Nanobody mutations at the surface of Imm1

The target was the immunity protein Imm1 from Cyanophyceae, or possibly one domain of it, and the binder was a nanobody of 114 residues.

Target sequence: MFVLDLSVEKWVGPLDEGHLIDNPTWQQIESAICELDGKTKTLVTLGADEETYMTIGGGKGGKYIVSVTFDNIDFYNSVDRSLGSKMEKLVVGGQLGNYPAKISVDLQTALLAAQTFARSGELEESVTWENSESLAMVGSAR

Starting nanobody: DVQLQESGGGLVQAGGSLRLSCAASGSSLSDYVTGWWRQAPGKEREFVARISISGTIRLADSVKGRFTISIDSAENTLALQMNRLKPEDTAVYYCFAYFFIDYWGQGTQVTVSS

Co-folded model of the target and the binder:
Amino acid sequence: MFVLDLSVEKWVGPLDEGHLIDNPTWQQIESAICELDGKTKTLVTLGADEETYMTIGGGKGGKYIVSVTFDNIDFYNSVDRSLGSKMEKLVVGGQLGNYPAKISVDLQTALLAAQTFARSGELEESVTWENSESLAMVGSAR
Amino acid sequence: DVQLQESGGGLVQAGGSLRLSCAASGSSLSDYVTGWWRQAPGKEREFVARISISGTIRLADSVKGRFTISIDSAENTLALQMNRLKPEDTAVYYCFAYFFIDYWGQGTQVTVSS
Repeated sequence: MFVLDLSVEKWVGPLDEGHLIDNPTWQQIESAICELDGKTKTLVTLGADEETYMTIGGGKGGKYIVSVTFDNIDFYNSVDRSLGSKMEKLVVGGQLGNYPAKISVDLQTALLAAQTFARSGELEESVTWENSESLAMVGSAR
Repeated sequence: DVQLQESGGGLVQAGGSLRLSCAASGSSLSDYVTGWWRQAPGKEREFVARISISGTIRLADSVKGRFTISIDSAENTLALQMNRLKPEDTAVYYCFAYFFIDYWGQGTQVTVSS
């Protein structure tokens, strides 16, 4: 597969007891994404190299955010066009954050995006992707 | 969420130096991809420099050898040391942090006179 490692979190209080899996199978990746619960397991990272990776966060309420980069400079989010820019709370990376509703996707969308990226390093064509800069929240950083 | 505030901009003659600072609050900068972008009047925002979460540095070709980016973890600040400034470096400089969405400061003006 294009993806060479799988990073998973497991929060025990303030400590991340997660681990890295080298050369993961799709079944290992799928299980890690499905185990996201928005509590102790809130972030999964699919790595091809230091600059090329997909990050999937969330899990609470069946809501996920998906981020992809190929250079660690420009980032792309999966987008659900039926949703607006109203801010919603989601736990990702063990931290409560505020995210536009439209970058939340369901489990099926997250899994499709992950499968295509894991196998071929491509952005899934049936998923809508937007550059994170176009989604930027000027003023919300306050 | 993280809040970002730039400082250190100003007017400087070509060949001079400036050091920009970005104070972060609300979260540790170590949890973010962090960097600097700039925007000249009438132009699109341009990448300048970034530090990955793992600490790997990338600089735009136009600033390599002249600019240095660093994080002070104890002070939770991001810095951009700018040497050998050129009129082409005139822009508003924005502090930037990324974790699933972009976080931007309000910007600081750098003006390089010839």

The site combined a strand surface around target L43, T55, I65, S67, V92 and Y99 with loops bearing E50, E51, N72, I73 and F75 and a short helical stretch at S132. Numbering is sequential along each chain, without an antibody scheme. All structures and effects on binding were computed, and none was measured. Each mutant was made from, and compared with, the best design so far, called the baseline.

1. The first mutant changed F to W at position 100 and I to L at position 101, both in CDR3. Binder F100 had packed against target L43, T55, I65, S67, V92 and Y99, and binder I101 against target Y99 and P100. The pair was predicted to be severely damaging and was dropped. No reliable binding arrangement emerged. Tryptophan may have been too bulky, although the two mutations were not separated.

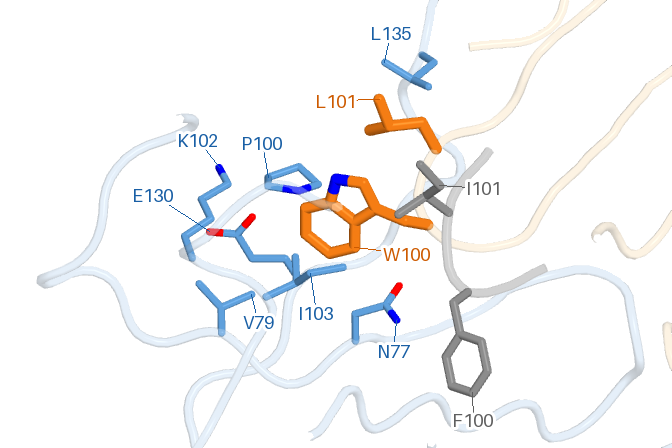
F to W at 100 and I to L at 101 near target N77, P100 and I103, with old side chains gray, new ones orange and target residues blue. Each close-up shows one of several predicted models, with close polar atoms joined by dashes; the discussion ignores those that don't recur across predictions.

2. F to E at position 99 replaced a CDR3 ring that rested on target V92. Predicted affinity fell sharply, and the baseline stood. The complex could not be modelled with confidence, plausibly because a carboxylate is costly to bury against a hydrophobic surface.

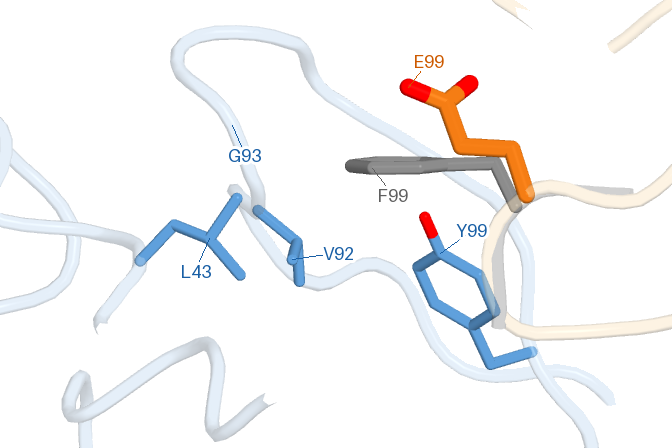
F to E at 99, with target L43, V92, G93 and Y99.

3. In CDR1, D to Y at position 31 removed an aspartate that hydrogen-bonded to target Q95. The mutation was predicted to be advantageous and entered the baseline. The tyrosine packed against Q95 instead. A broad, neutral ring may have suited this spot better than a charge that must shed water to make its bond.

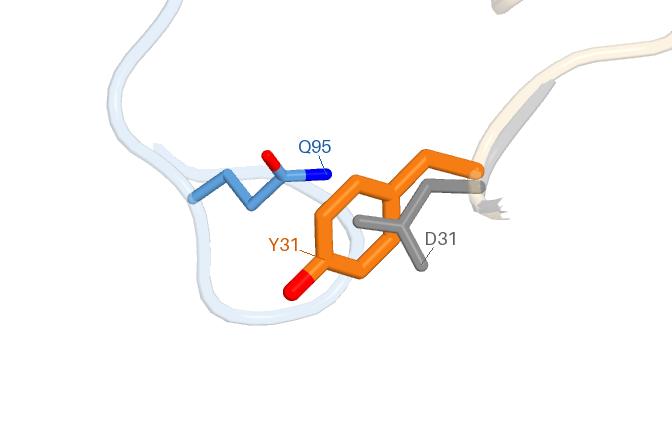
D to Y at 31, beside target Q95.

4. F to M at position 100 exchanged the ring lying among target L43, T55, I65, S67, V92 and Y99 for a flexible chain. This was expected to enhance affinity and was carried forward. Methionine retained that packing, except with L43, and kept the backbone hydrogen bond to target N77. Its slimmer side chain probably fitted the hydrophobic pocket with less strain.

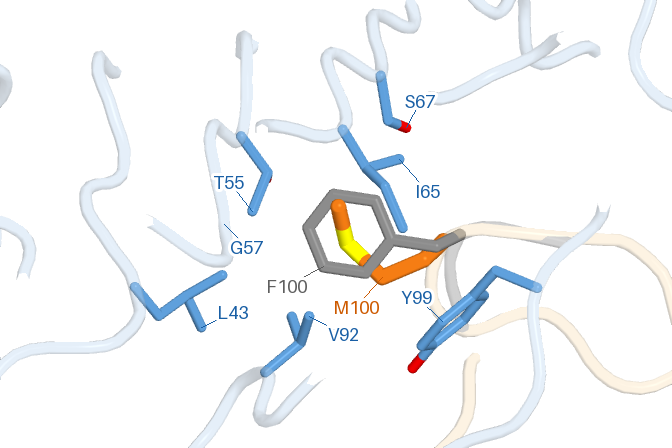
F to M at 100, among target L43, T55, I65, S67, V92 and Y99.

5. This mutant combined T to S at position 56 in CDR2 with D to S at position 102 in CDR3. The threonine had packed on and hydrogen-bonded to target E50. The aspartate had touched target A136 and bonded to S132 and the backbone of E133. Predicted affinity rose, and both serines joined the baseline. Binder S56 only grazed target E50 and E51, while binder S102 bonded to target S132 through both side chain and backbone. Removing a negative charge near target E133 may have helped, but neither mutation was tested alone.

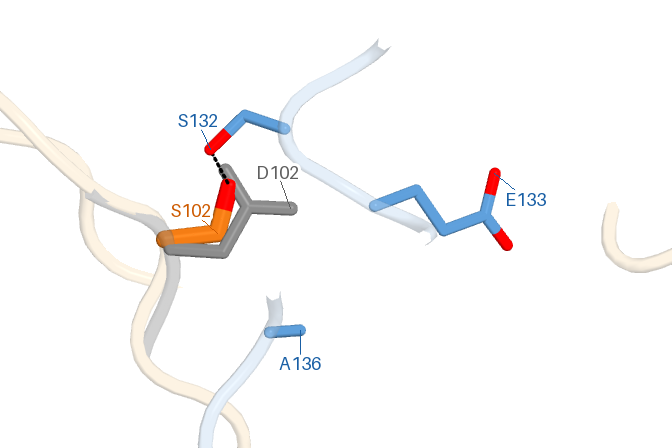
D to S at 102, with target S132, E133 and A136.

6. S to T at position 27 added a methyl group to a CDR1 residue that scarcely reached target Q95. The mutation was expected to hurt and was not kept. Threonine made no closer contact, and binder D1 lost its hydrogen bond to the backbone of target N98. The branched side chain may have disturbed the nearby N-terminus.

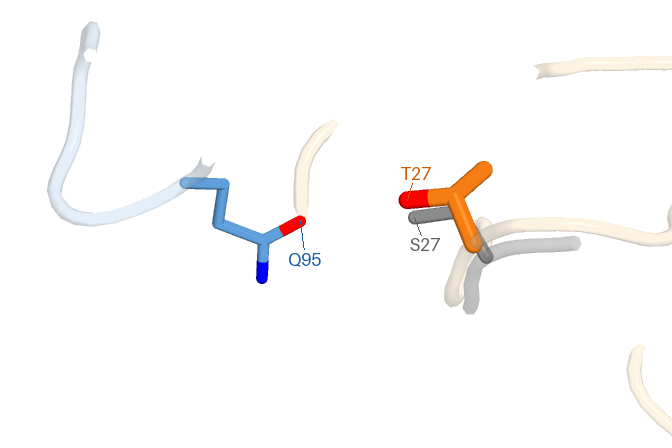
S to T at 27, near target Q95.

7. Two CDR3 neighbors changed together, Y to N at position 98 and F to Y at position 99. Binder Y98 had bonded to target S67 and packed on F75 and S132, while binder F99 lay against target L43 and V92. Predicted affinity dropped steeply, so both were discarded. The asparagine held only target F75, the new tyrosine made glancing contacts, and binder S102 lost its backbone bond to target S132. Either the missing ring at 98 or the added hydroxyl at 99 could have loosened the loop.

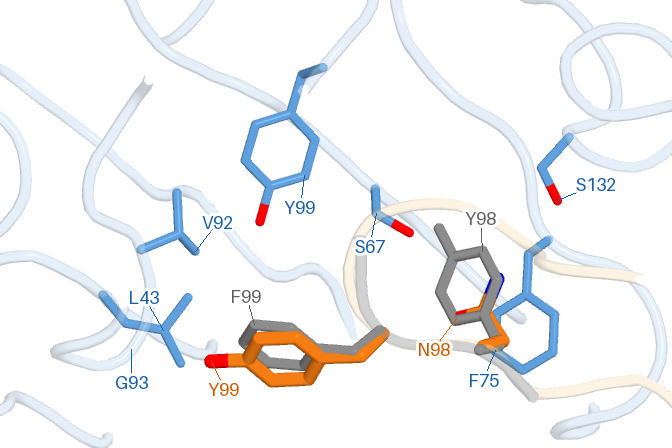
Y to N at 98 and F to Y at 99, with target L43, S67, F75, V92 and S132.

8. S to L at position 52 enlarged a CDR2 residue that lightly brushed target E50 and N72. The mutation was predicted to be tolerated, with no clear gain, and the serine stayed. Leucine packed on both residues, but a hydrocarbon side chain probably earned little against such polar partners.

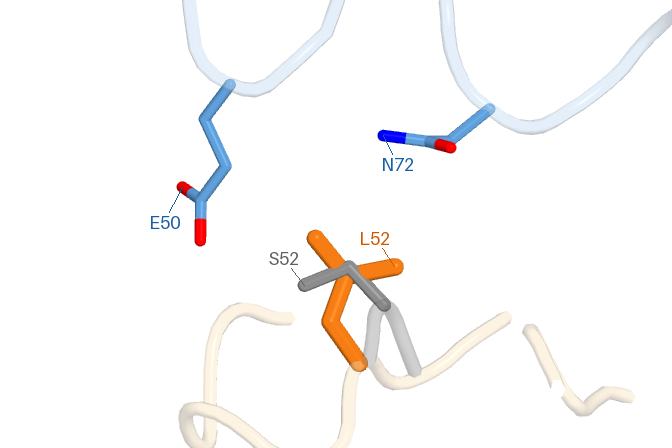
S to L at 52, with target E50 and N72.

9. The next mutant carried Y to F at position 98 and M to F at position 100. The tyrosine had bonded to target S67 and packed on F75 and S132, and the methionine had touched target L43, T55, I65, V92 and Y99. The combination was expected to reduce affinity and was set aside. Binder F98 kept the packing without the hydrogen bond. Binder F100 also reached target I56 and S67, but neighboring binder F99 lost target L43. Crowding by the restored ring would agree with mutant 4, though the lost hydroxyl might have contributed.

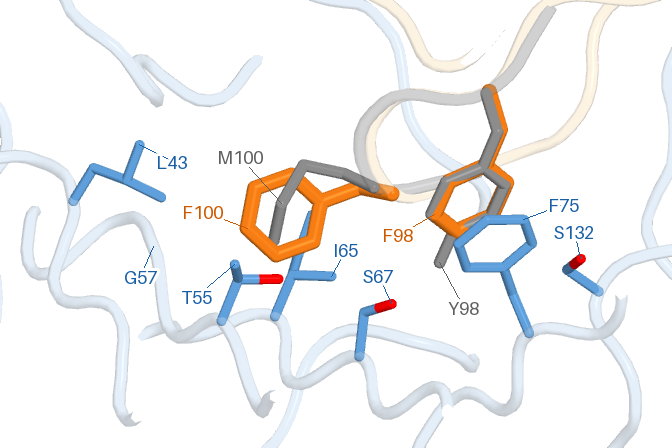
M to F at 100 and Y to F at 98, with target L43, T55, I65, S67 and F75.

10. S to Q at position 52 put a long amide in place of the serine at the fringe of target E50 and N72. Predicted affinity fell, and the mutation was dropped. Glutamine hydrogen-bonded to both residues and packed on E50, so the contacts did not explain the loss. Exposed hydrogen bonds often merely replace bonds to water.

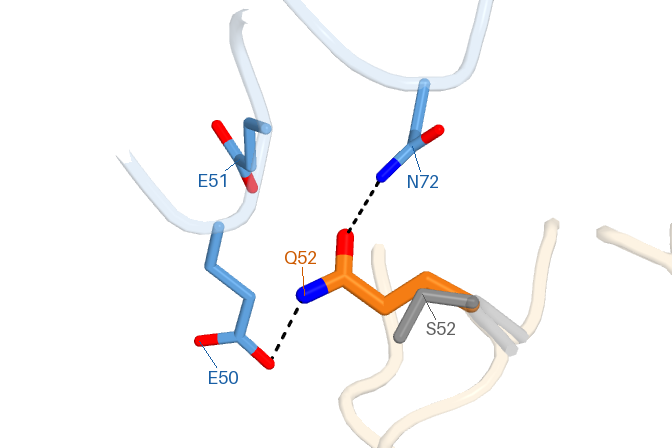
S to Q at 52, with target E50, E51 and N72.

11. F to S at position 99 removed the ring that covered target L43 and V92. This was predicted to be highly damaging, and the baseline was retained. Serine made only faint contact with target Y99, and binder M100 slipped from target T55 toward S67. Together with the glutamate and tyrosine mutants, this suggested that the patch needed a large, wholly nonpolar side chain.

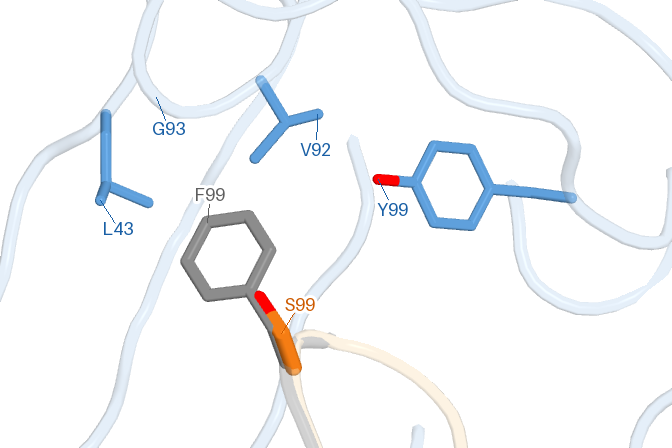
F to S at 99, with target L43, V92, G93 and Y99.

12. V to Q at position 33 lengthened a CDR1 side chain that packed on target F75. The mutation was expected to hurt badly and was not adopted. Glutamine still touched F75 and added hydrogen bonds to target Y53 and N72, but binder R50 lost its bond to the backbone of target D71. The longer residue probably intruded on space that the arginine needed.

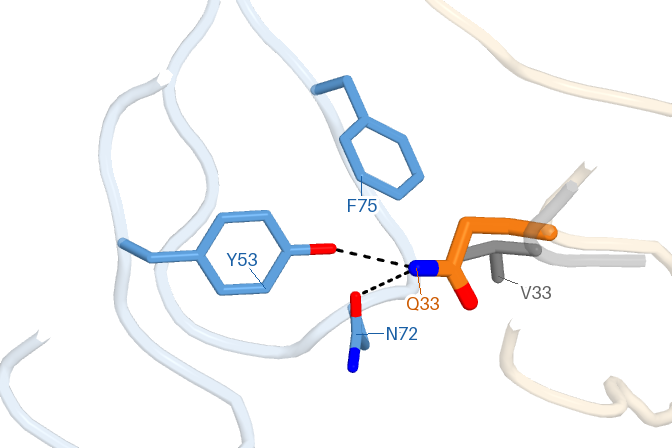
V to Q at 33, with target Y53, N72 and F75.

13. M to Y at position 100 replaced the methionine seated among target L43, T55, I65, V92 and Y99. A large fall in affinity was predicted, and methionine remained. No dependable model of the complex was obtained. A pocket that accepted phenylalanine but favored methionine probably lacked room for a ring extended by a polar hydroxyl.

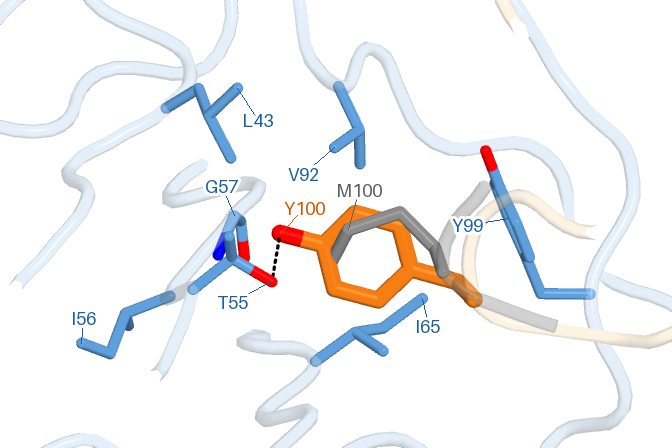
M to Y at 100, among target L43, T55, I65, V92 and Y99.

14. Y to H at position 31 was paired with Y to W at position 98. In this baseline, binder Y31 only skimmed target Q95, while binder Y98 bonded to target S67 and packed on F75 and S132. Predicted affinity was essentially unchanged, and neither mutation was kept. Histidine also skimmed Q95. Tryptophan packed on target Y53, S67 and F75, which perhaps offset the lost hydrogen bond and S132 contact.

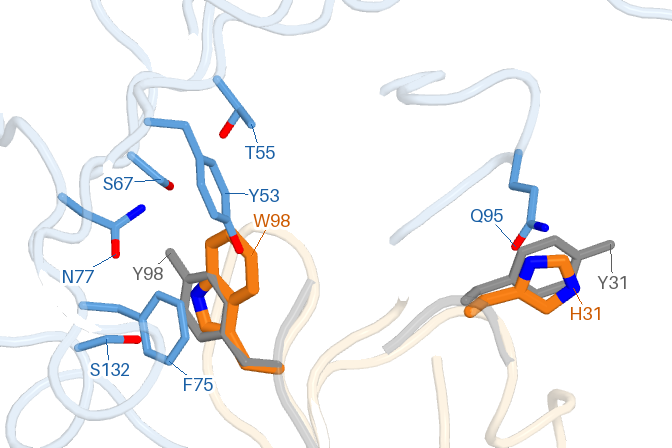
Y to W at 98 and Y to H at 31, with target Y53, S67, F75 and Q95.

15. V to F at position 33 introduced a ring where valine had leaned on target F75. The mutation was expected to reduce affinity greatly, so valine stayed. Phenylalanine found no stable target contact, the nanobody shifted, and binder R50 again lost its bond to the target D71 backbone. Since polar and nonpolar replacements both fared poorly, size was the likely limit.

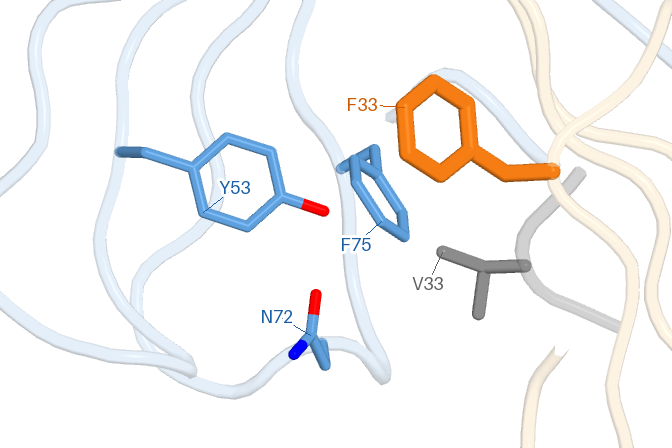
V to F at 33, with target Y53, N72 and F75.

16. Y to W at position 31 accompanied Y to F at position 98. The former tyrosine had lain just within reach of target Q95, and the latter had engaged target S67, F75 and S132. The pair was predicted to be tolerated without clear benefit, leaving the baseline in place. Binder W31 packed on Q95, and binder F98 packed on all the tyrosine's partners. The hydroxyl at 98 thus seemed dispensable, pointing to position 100 as the likelier problem in mutant 9, although the tryptophan could have masked a loss.

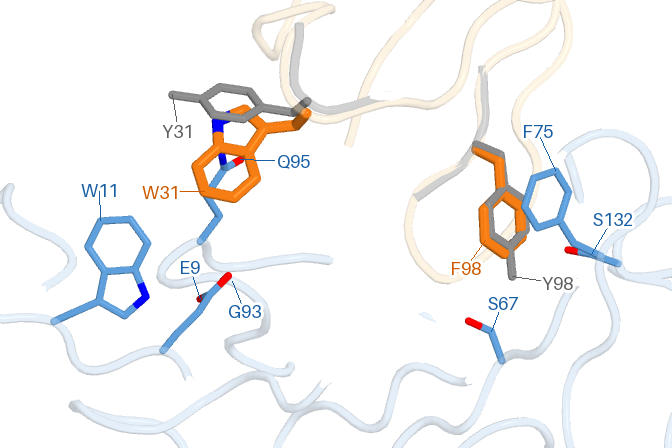
Y to F at 98 and Y to W at 31, with target S67, F75, Q95 and S132.

The best design overall was mutant 5, which carried D to Y at position 31, T to S at position 56, F to M at position 100 and D to S at position 102. Its interface was modelled with confidence, and its predicted affinity was far above that of the starting nanobody.

Final nanobody: DVQLQESGGGLVQAGGSLRLSCAASGSSLSYYVTGWWRQAPGKEREFVARISISGSIRLADSVKGRFTISIDSAENTLALQMNRLKPEDTAVYYCFAYFMISYWGQGTQVTVSS

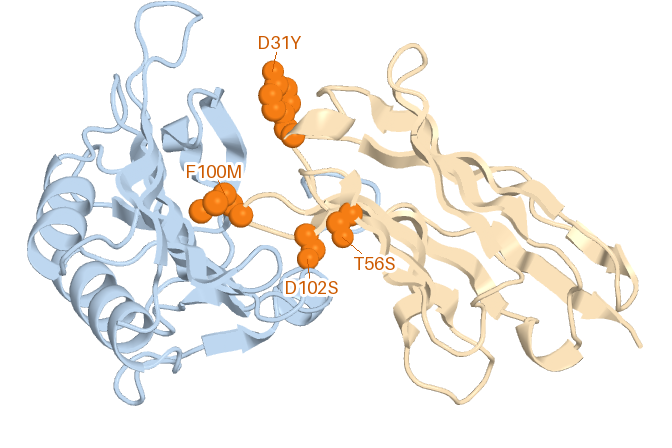
The final complex, with the target pale blue, the binder pale orange and side chains that differ from the start as orange spheres.

The predictions favored an interface centered on CDR3. Binder position 100 did best with a slim, flexible methionine in the pocket lined by target L43, T55, I65, V92 and Y99. Position 99 called for phenylalanine over target L43 and V92, and position 98 appeared to accept various aromatic rings against target F75. Compact V33 also met F75, and a neutral ring at 31 was preferred to aspartate. A small, uncharged residue at 102 appeared to suit target S132, though it was tested only alongside serine at 56.

Around this core, binder R50 and R58 formed salt bridges with target E51, as binder R45 did with target E133. Binder W37 and F47 packed on target I73, and the backbone of binder W104 bonded to target M137 and G139. These residues were never varied, so their worth was untested. The predictions argued against polar residues at 99, rings larger than phenylalanine at 100, bulk at 33, threonine at 27, and enlarging 52 merely to add contacts.